Target: Xcc1710-like domain-containing protein, from Pseudomonadota.

Target sequence: MKLSPLLSKDKQVIKAYDSSGFDVNGKHYNASIFVTSNQTEIWNVEGDPQKLKYSDFEEYISNKNLDVLLVGTGIKFVMIPQQLRQSMRNVGIGVECMDTAAGCRTYNILLSEGRSVAAALMIAG
Starting binder sequence: DEDLAERLRLLYIAMIDLATAFRRRADSEDGPDDREEAFSLALKFARLARRIESATDEEIDEVKEELRELLREFRDFLRRR

Every structure here is a computer model, and every verdict on binding is a prediction scored from such models, not a laboratory measurement.

## Trial 1: R81F

Would swapping the parent, here the starting design, for its R81F variant improve predicted binding to the target? The mutation replaces Arg81, the binder's last residue, with phenylalanine. No, it is a predicted setback, plain rather than drastic.

What does Arg81 do beforehand? It sits in the short loop after helix 3, where its backbone hydrogen-bonds to the target's Arg89. And afterward? Phe81 makes the same backbone bond. That contact belongs to the chain, not the side chain, so it survives the loss of a positive charge and the arrival of an aromatic ring. The listed contacts therefore don't tell us why the variant ranks lower. Arg81 stays.

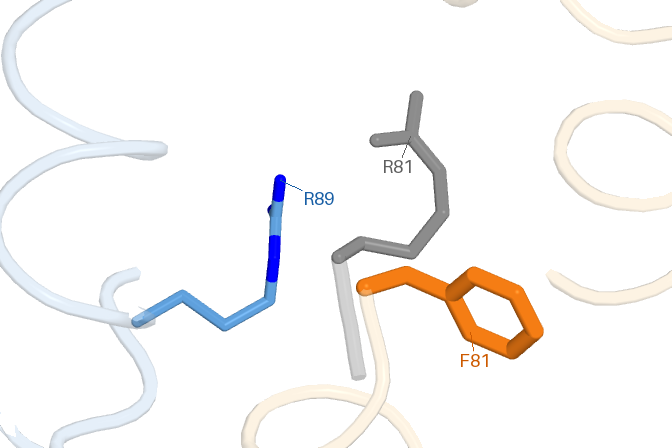
Close-up of R81F near the target's Arg89, with the old side chain in gray, the new one in orange and the target in blue. Throughout, dashed lines are the polar contacts of just the one model drawn; the description keeps to bonds found in a majority of the models.

## Trial 2: L67T

What happens to predicted binding when Leu67, on the binder's helix 3, becomes threonine? It likely stays put; the variant and the parent come out about even.

Look at what is given up. Leu67 rests against the target's Glu113, and the smaller, more polar Thr67 has no steady partner on the target at all. Elsewhere, the binder's Arg81 now packs against the target's Arg89, while the binder's Arg25 comes near that same arginine, a meeting of like charges. Perhaps the leucine's contact is worth little here, since it lies at the edge of a charged residue rather than in a greasy pocket. With no gain to show, the mutation is not carried forward.

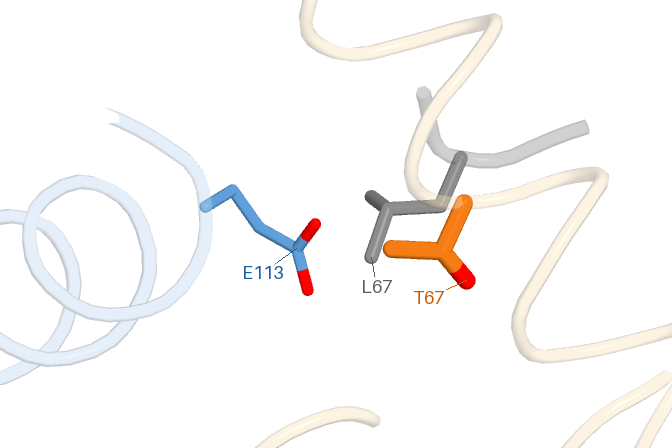
Close-up of L67T beside the target's Glu113.

## Trial 3: R79K

Does the R79K variant retain, exceed or fall short of the parent's predicted binding? This mutation, also on helix 3, exchanges one positively charged side chain for another. It exceeds it, by a plain margin.

Arg79 starts with two jobs: a salt bridge to the target's Asp67 and a side-chain hydrogen bond to the backbone of the target's Gly92. Lys79 keeps the salt bridge, and packs against Gly92 instead of hydrogen-bonding to it. So a bond disappears and the prediction still improves. What does that suggest? Probably that the charge facing Asp67 is the essential part, and that the slimmer lysine supplies it comfortably. R79K is carried forward, and the design bearing it becomes the parent.

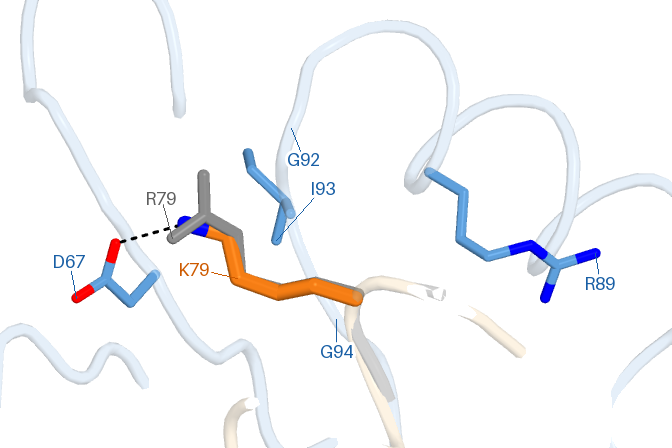
Close-up of R79K near the target's Asp67, Arg89, Gly92, Ile93 and Gly94.

## Trial 4: F74Y

How would F74Y change the binder's engagement with the target? The mutation adds a single hydroxyl group to the ring of Phe74, on helix 3. It weakens the predicted engagement, and by a large margin.

Phe74 lies against the target's Val68 and Leu110, two greasy neighbors. Tyr74 still touches Val68, and adds Gly94 and Glu96, with a hydrogen bond to the glutamate, but it lets go of Leu110. Nor is the change local: the whole binder shifts in the model. Phe22 and two loop residues, Ser28 and Glu29, pick up target contacts, while Ala21 loses its packing on Glu96 and Arg68 its backbone bond to the target's Arg115.

Isn't a new hydrogen bond good news? Not by itself. A likely reading is that a polar group is poorly suited to a spot lined by Val68 and Leu110. Phe74 remains.

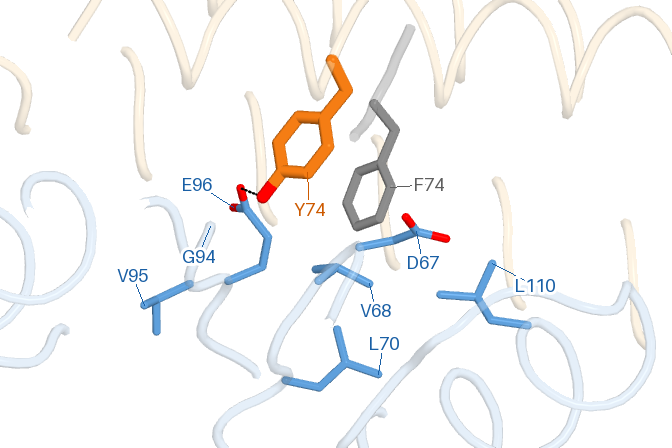
Close-up of F74Y among the target's Asp67, Val68, Leu70, Gly94, Val95, Glu96 and Leu110.

## Trial 5: R72D and L78I

Should the variant carrying both R72D and L78I be considered a downgrade from the parent? One mutation reverses a charge on helix 3; the other reshapes a greasy side chain further along the same helix. No, it is a predicted upgrade, and a large one.

Arg72 hardly meets the target's Arg115, and both are positive. Asp72 forms a salt bridge with that arginine. Leu78 packs on the target's Val68, Gly94, Val95 and Glu96; Ile78 keeps only Val68 and Gly94. Meanwhile the binder's Phe74, itself unchanged, now also reaches Glu96.

Which mutation deserves the credit? The trial can't say, because they arrive together. The charge reversal offers the more obvious explanation, since opposite charges attract, but that is an inference. Both mutations are carried forward, so the new parent holds R79K, R72D and L78I.

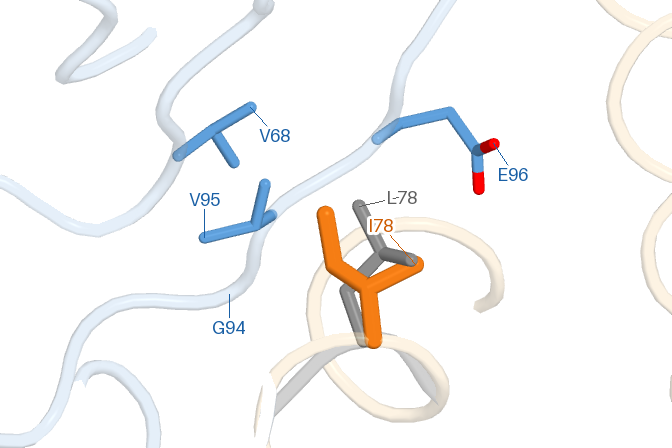
Close-up of L78I, one of the two mutations, near the target's Val68, Gly94, Val95 and Glu96.

## Trial 6: A46P

In what direction, if any, would A46P move predicted binding? Here we leave the interface: Ala46 lies within helix 2 and has no steady contact with the target. Downward, by a plain margin.

Pro46 doesn't touch the target either, so how can it matter? One change shows up at a distance: Lys64, on the binder's helix 3, loses its salt bridge with the target's Glu113. Proline fits badly inside a helix, so the mutation may disturb the scaffold that holds the binding residues in place. The parent keeps Ala46.

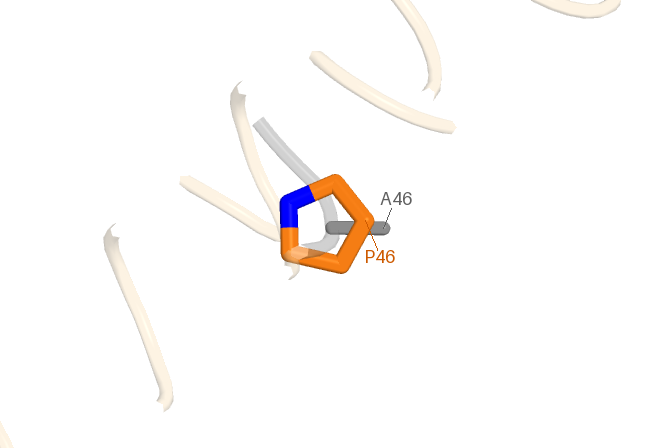
Close-up of A46P, with no target residue close enough to be drawn.

## Trial 7: R7I and D17N

Would swapping the parent for the variant with R7I and D17N improve predicted binding? Both mutations lie on helix 1, and each removes a charge. No, it is a predicted setback, and a large one.

In the parent, Arg7 only grazes the target's Leu6. Asp17 is busier, packing on the target's Ala102 and forming a salt bridge with its Arg105. For the double variant, the modelling doesn't settle on a trustworthy placement, so there are no new contacts to read at either position. Losing the negative charge that faces Arg105 is a plausible cause, but Arg7 changes too, and the pair can't be separated. Neither mutation is kept.

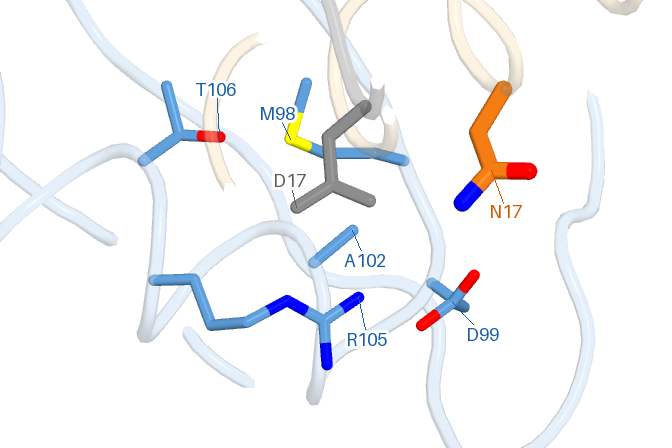
Close-up of D17N, laid onto the earlier design's pose, near the target's Met98, Asp99, Ala102, Arg105 and Thr106.

## Trial 8: D17N and R80K

What happens to predicted binding when D17N is paired instead with R80K, a swap of like charges near the end of helix 3? It likely goes down, again by a large margin.

This time there is a pose to examine. Asn17 still packs on the target's Ala102 and gains a hydrogen bond to Thr106, but the salt bridge with Arg105 is gone. Arg80 barely met the target's Arg89 before, and Lys80 has no steady contact. The binder also shifts: Arg7 now pairs with Glu113 on the target, while Lys64 loses its own pairing with that residue, and Arg25 loses its side-chain bond to the backbone of the target's Val95.

Asparagine is close to aspartate in size but carries no charge, so a hydrogen bond may be a poor replacement for the salt bridge. D17N now appears in two steep predicted declines, though never alone. The parent is unchanged.

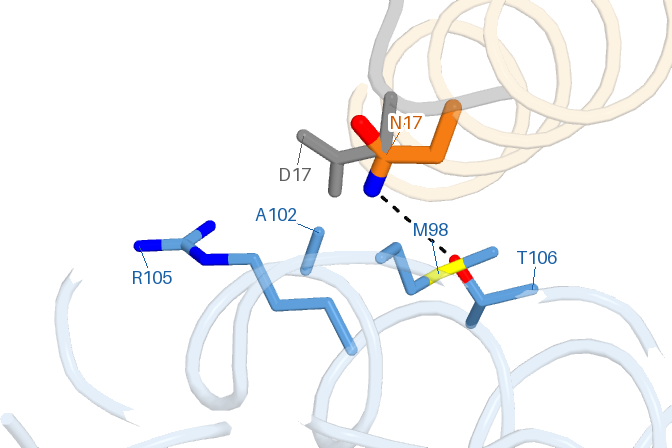
Close-up of D17N near the target's Met98, Ala102, Arg105 and Thr106.

## Trial 9: L10N

Does the L10N variant retain, exceed or fall short of the parent's predicted binding? The mutation puts a polar side chain in place of a greasy one on helix 1. It retains it, near enough.

Leu10 only brushes the target's Ile109, and so does Asn10. Where a side chain does so little, its polarity probably matters little too. The parent keeps its leucine.

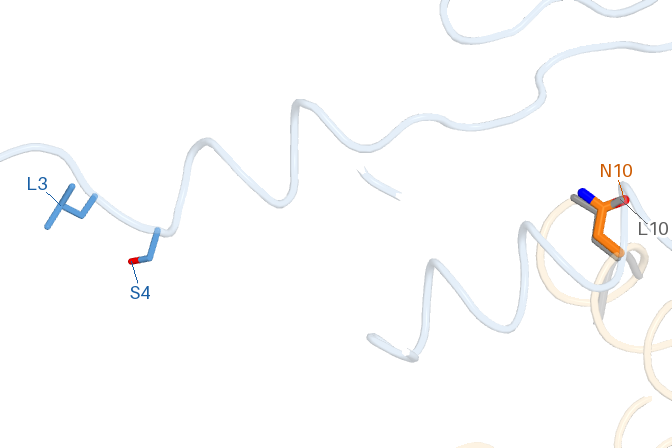
Close-up of L10N near the target's Leu3 and Ser4.

## Trial 10: R24M and I78V

How would R24M and I78V together change the binder's engagement with the target? The first takes a charge off helix 1; the second trims a carbon from the side chain at position 78 on helix 3. They weaken the predicted engagement greatly.

At the mutated positions, almost nothing seems to happen. Met24 packs on the target's Phe77, as Arg24 did, and Val78 packs on Val68 and Gly94, as Ile78 did. The losses fall on neighbors: Ala21 no longer packs on the target's Glu96, Arg25 gives up its bond to the backbone of Val95, and Lys64 drops its salt bridge with Glu113. Valine's smaller bulk may fill the space less well, but the trial doesn't isolate either mutation. Both are set aside.

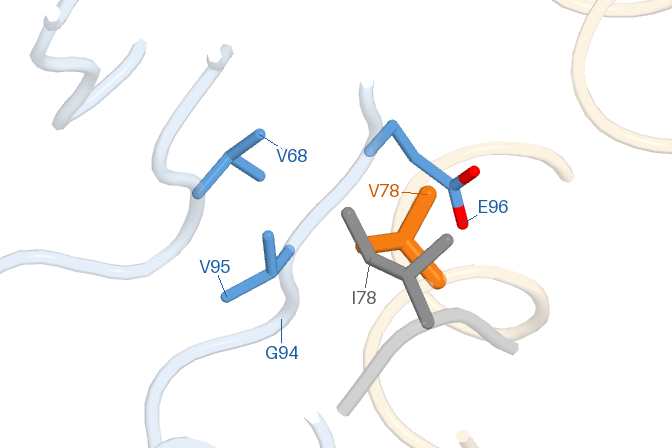
Close-up of I78V near the target's Val68, Gly94, Val95 and Glu96.

## Trial 11: R81F

Should R81F, now tried on the improved parent, be considered a downgrade? No, it is essentially a lateral move in the predictions.

The contact is the same as before: the backbone at position 81 bonds to the target's Arg89 whether the side chain is arginine or phenylalanine. On the starting design this mutation ranked plainly lower; here it ranks about level. The contacts don't account for the difference, but it is a useful reminder that a mutation's effect can depend on the design around it. Arg81 stays.

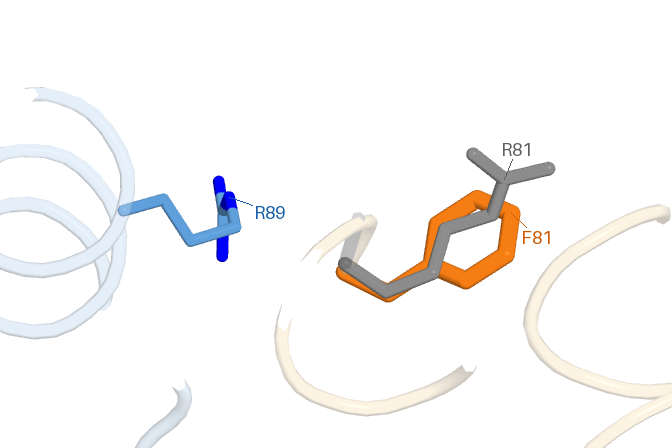
Close-up of R81F, on the later parent, near the target's Arg89.

## Trial 12: L18M and F74M

In what direction, if any, would L18M and F74M move predicted binding? Both put a flexible methionine where another greasy side chain stood, one on helix 1 and one on helix 3. Downward, and steeply.

Leu18 packs on the target's Met98 and Thr106; Met18 keeps only Thr106. Phe74 packs on Val68, Glu96 and Leu110; Met74 keeps only Leu110. Lys79 gains some packing on the target's Asp67. Methionine is greasy but has no aromatic ring, so it may cover less of the surface that Phe74 covers. The share owed to each mutation stays unknown, and the parent keeps both original residues.

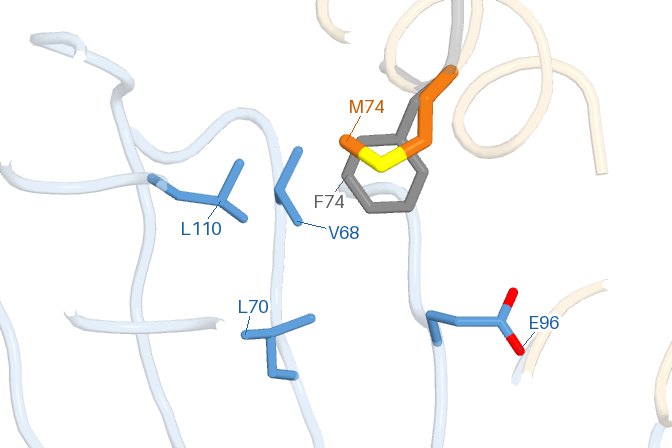
Close-up of F74M near the target's Val68, Leu70, Glu96 and Leu110.

## Trial 13: L10R

Would swapping the parent for its L10R variant improve predicted binding? Position 10 returns, this time with a positive charge. No, it is a lateral change.

Arg10 brushes the target's Ile109 as lightly as Leu10 does. Greasy, polar or charged, the side chain here makes little predicted difference, which fits a position at the interface's margin. Leu10 remains in the parent.

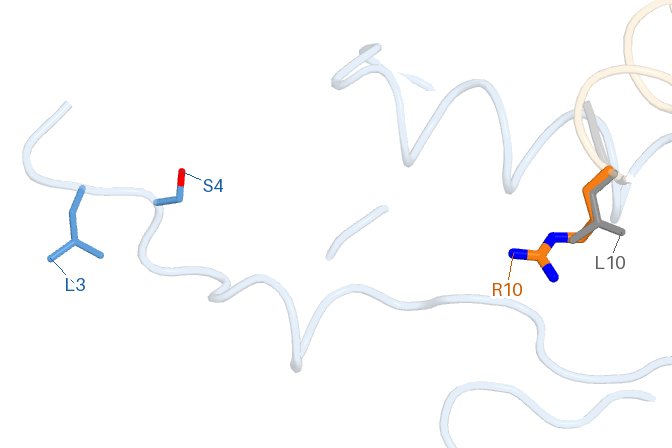
Close-up of L10R near the target's Leu3 and Ser4.

## Trial 14: E6D and F74L

What happens to predicted binding with E6D and F74L? The first shortens an acidic side chain on helix 1; the second replaces the ring at position 74 with a smaller greasy group. It likely goes down, by a plain margin.

Neither Glu6 nor Asp6 has a steady contact with the target. Position 74 changes more: Phe74 packs on Val68, Glu96 and Leu110, while Leu74 barely reaches Val68. Arg25 also loses its bond to the backbone of the target's Val95, though it now packs on Arg85, and Leu71 gains packing on Arg115. The smaller side chain probably leaves part of the greasy patch uncovered, although E6D can't be ruled out as a contributor. Neither mutation is adopted.

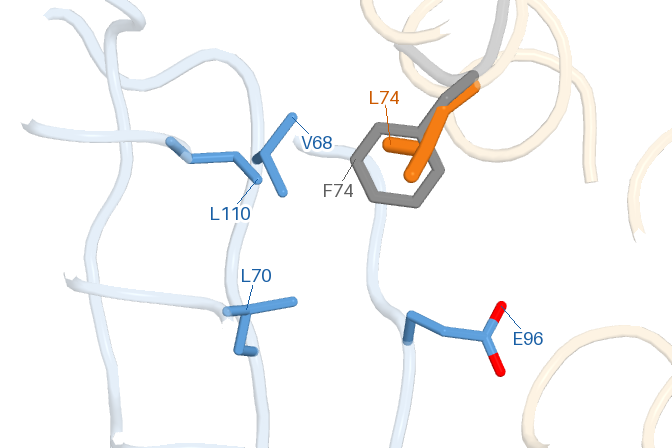
Close-up of F74L near the target's Val68, Leu70, Glu96 and Leu110.

## Trial 15: L67A and K79R

Does the variant with L67A and K79R retain, exceed or fall short of the parent's predicted binding? One mutation cuts back a greasy side chain; the other restores the starting design's arginine at position 79. It falls far short.

Ala67 loses the packing on the target's Glu113. Arg79 looks well employed, with its salt bridge to Asp67, a side-chain bond to the backbone of Gly92 and packing on Gly94. Yet elsewhere Leu11 loses Ile109, Phe74 loses Leu110 and Lys64 loses Glu113. More contacts at one position evidently don't guarantee a better prediction. The bulkier arginine may sit less easily here, in keeping with the earlier gain from lysine, but the loss of Leu67 is mixed in. Leu67 and Lys79 both stay.

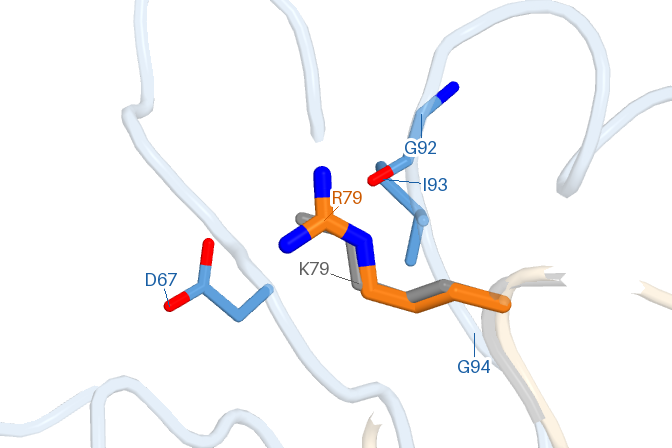
Close-up of K79R near the target's Asp67, Gly92, Ile93 and Gly94.

## Trial 16: R9Y and R25G

How would R9Y and R25G change the binder's engagement with the target? Both mutations fall on helix 1, and the second removes an entire side chain. They weaken the predicted engagement by a large margin.

Arg9 has no steady target contact to lose. Arg25 has several: a salt bridge with Glu96 and packing against it, and a side-chain bond to the backbone of Val95, all despite sitting near the like-charged Arg85. The model finds no dependable pose for the variant, so nothing can be read from its new contacts. Glycine can't supply the charge that pairs with Glu96, which probably matters, though R9Y came along too. The parent stands.

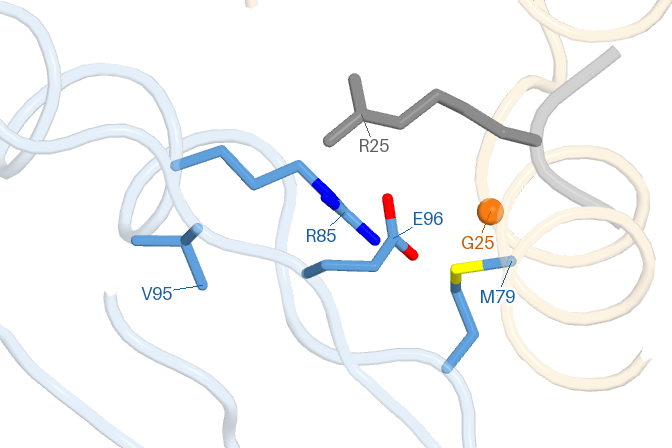
Close-up of R25G, laid onto the earlier design's pose, near the target's Met79, Arg85, Val95 and Glu96.

## What does this target want from a binder?

The best design overall is the one from trial 5, carrying R79K, R72D and L78I. It is predicted to bind far better than the starting design.

Final binder sequence: DEDLAERLRLLYIAMIDLATAFRRRADSEDGPDDREEAFSLALKFARLARRIESATDEEIDEVKEELRELLDEFRDFIKRR

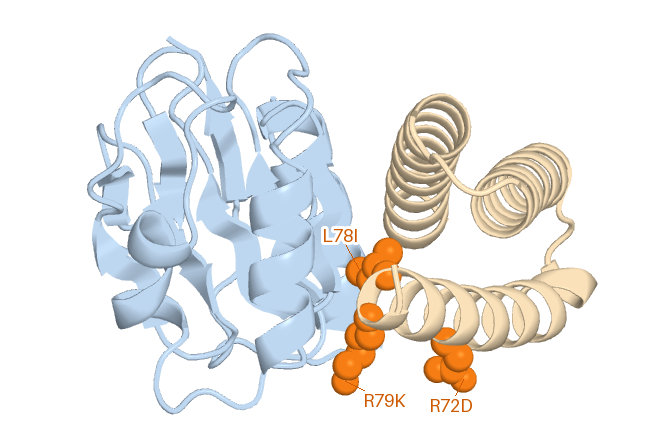
The whole final complex, with the target in pale blue, the binder in pale orange and the side chains that differ from the start as orange spheres.

What do the predictions favor? First, a phenylalanine at position 74, set against the target's Val68, Glu96 and Leu110. Tyrosine alone ranks far lower there, and methionine and leucine also rank lower, though each of those came with a second mutation.

Second, charges that answer the target's own. Lysine at 79 faces Asp67, and is preferred to arginine in the one trial that isolates the swap. Aspartate at 72 pairs with Arg115, and isoleucine at 78 packs on Val68 and Gly94; these two arrived together, so their credit is shared. On helix 1, Asp17 pairs with Arg105 and Arg25 with Glu96. Variants lacking either one fall steeply, always with a companion mutation, so the case for keeping them is strong but not sealed.

Where is there freedom? Position 10 tolerates leucine, asparagine or arginine. Position 67 accepts threonine in the starting design, while alanine has been seen only within a losing pair. Position 81 bonds through its backbone, and phenylalanine there ranks lower or level depending on the parent.

And what is best avoided? The predictions speak against a polar group on the ring at 74, against neutralizing the charges at 17 and 25, and against proline within helix 2, even though that helix position never touches the target.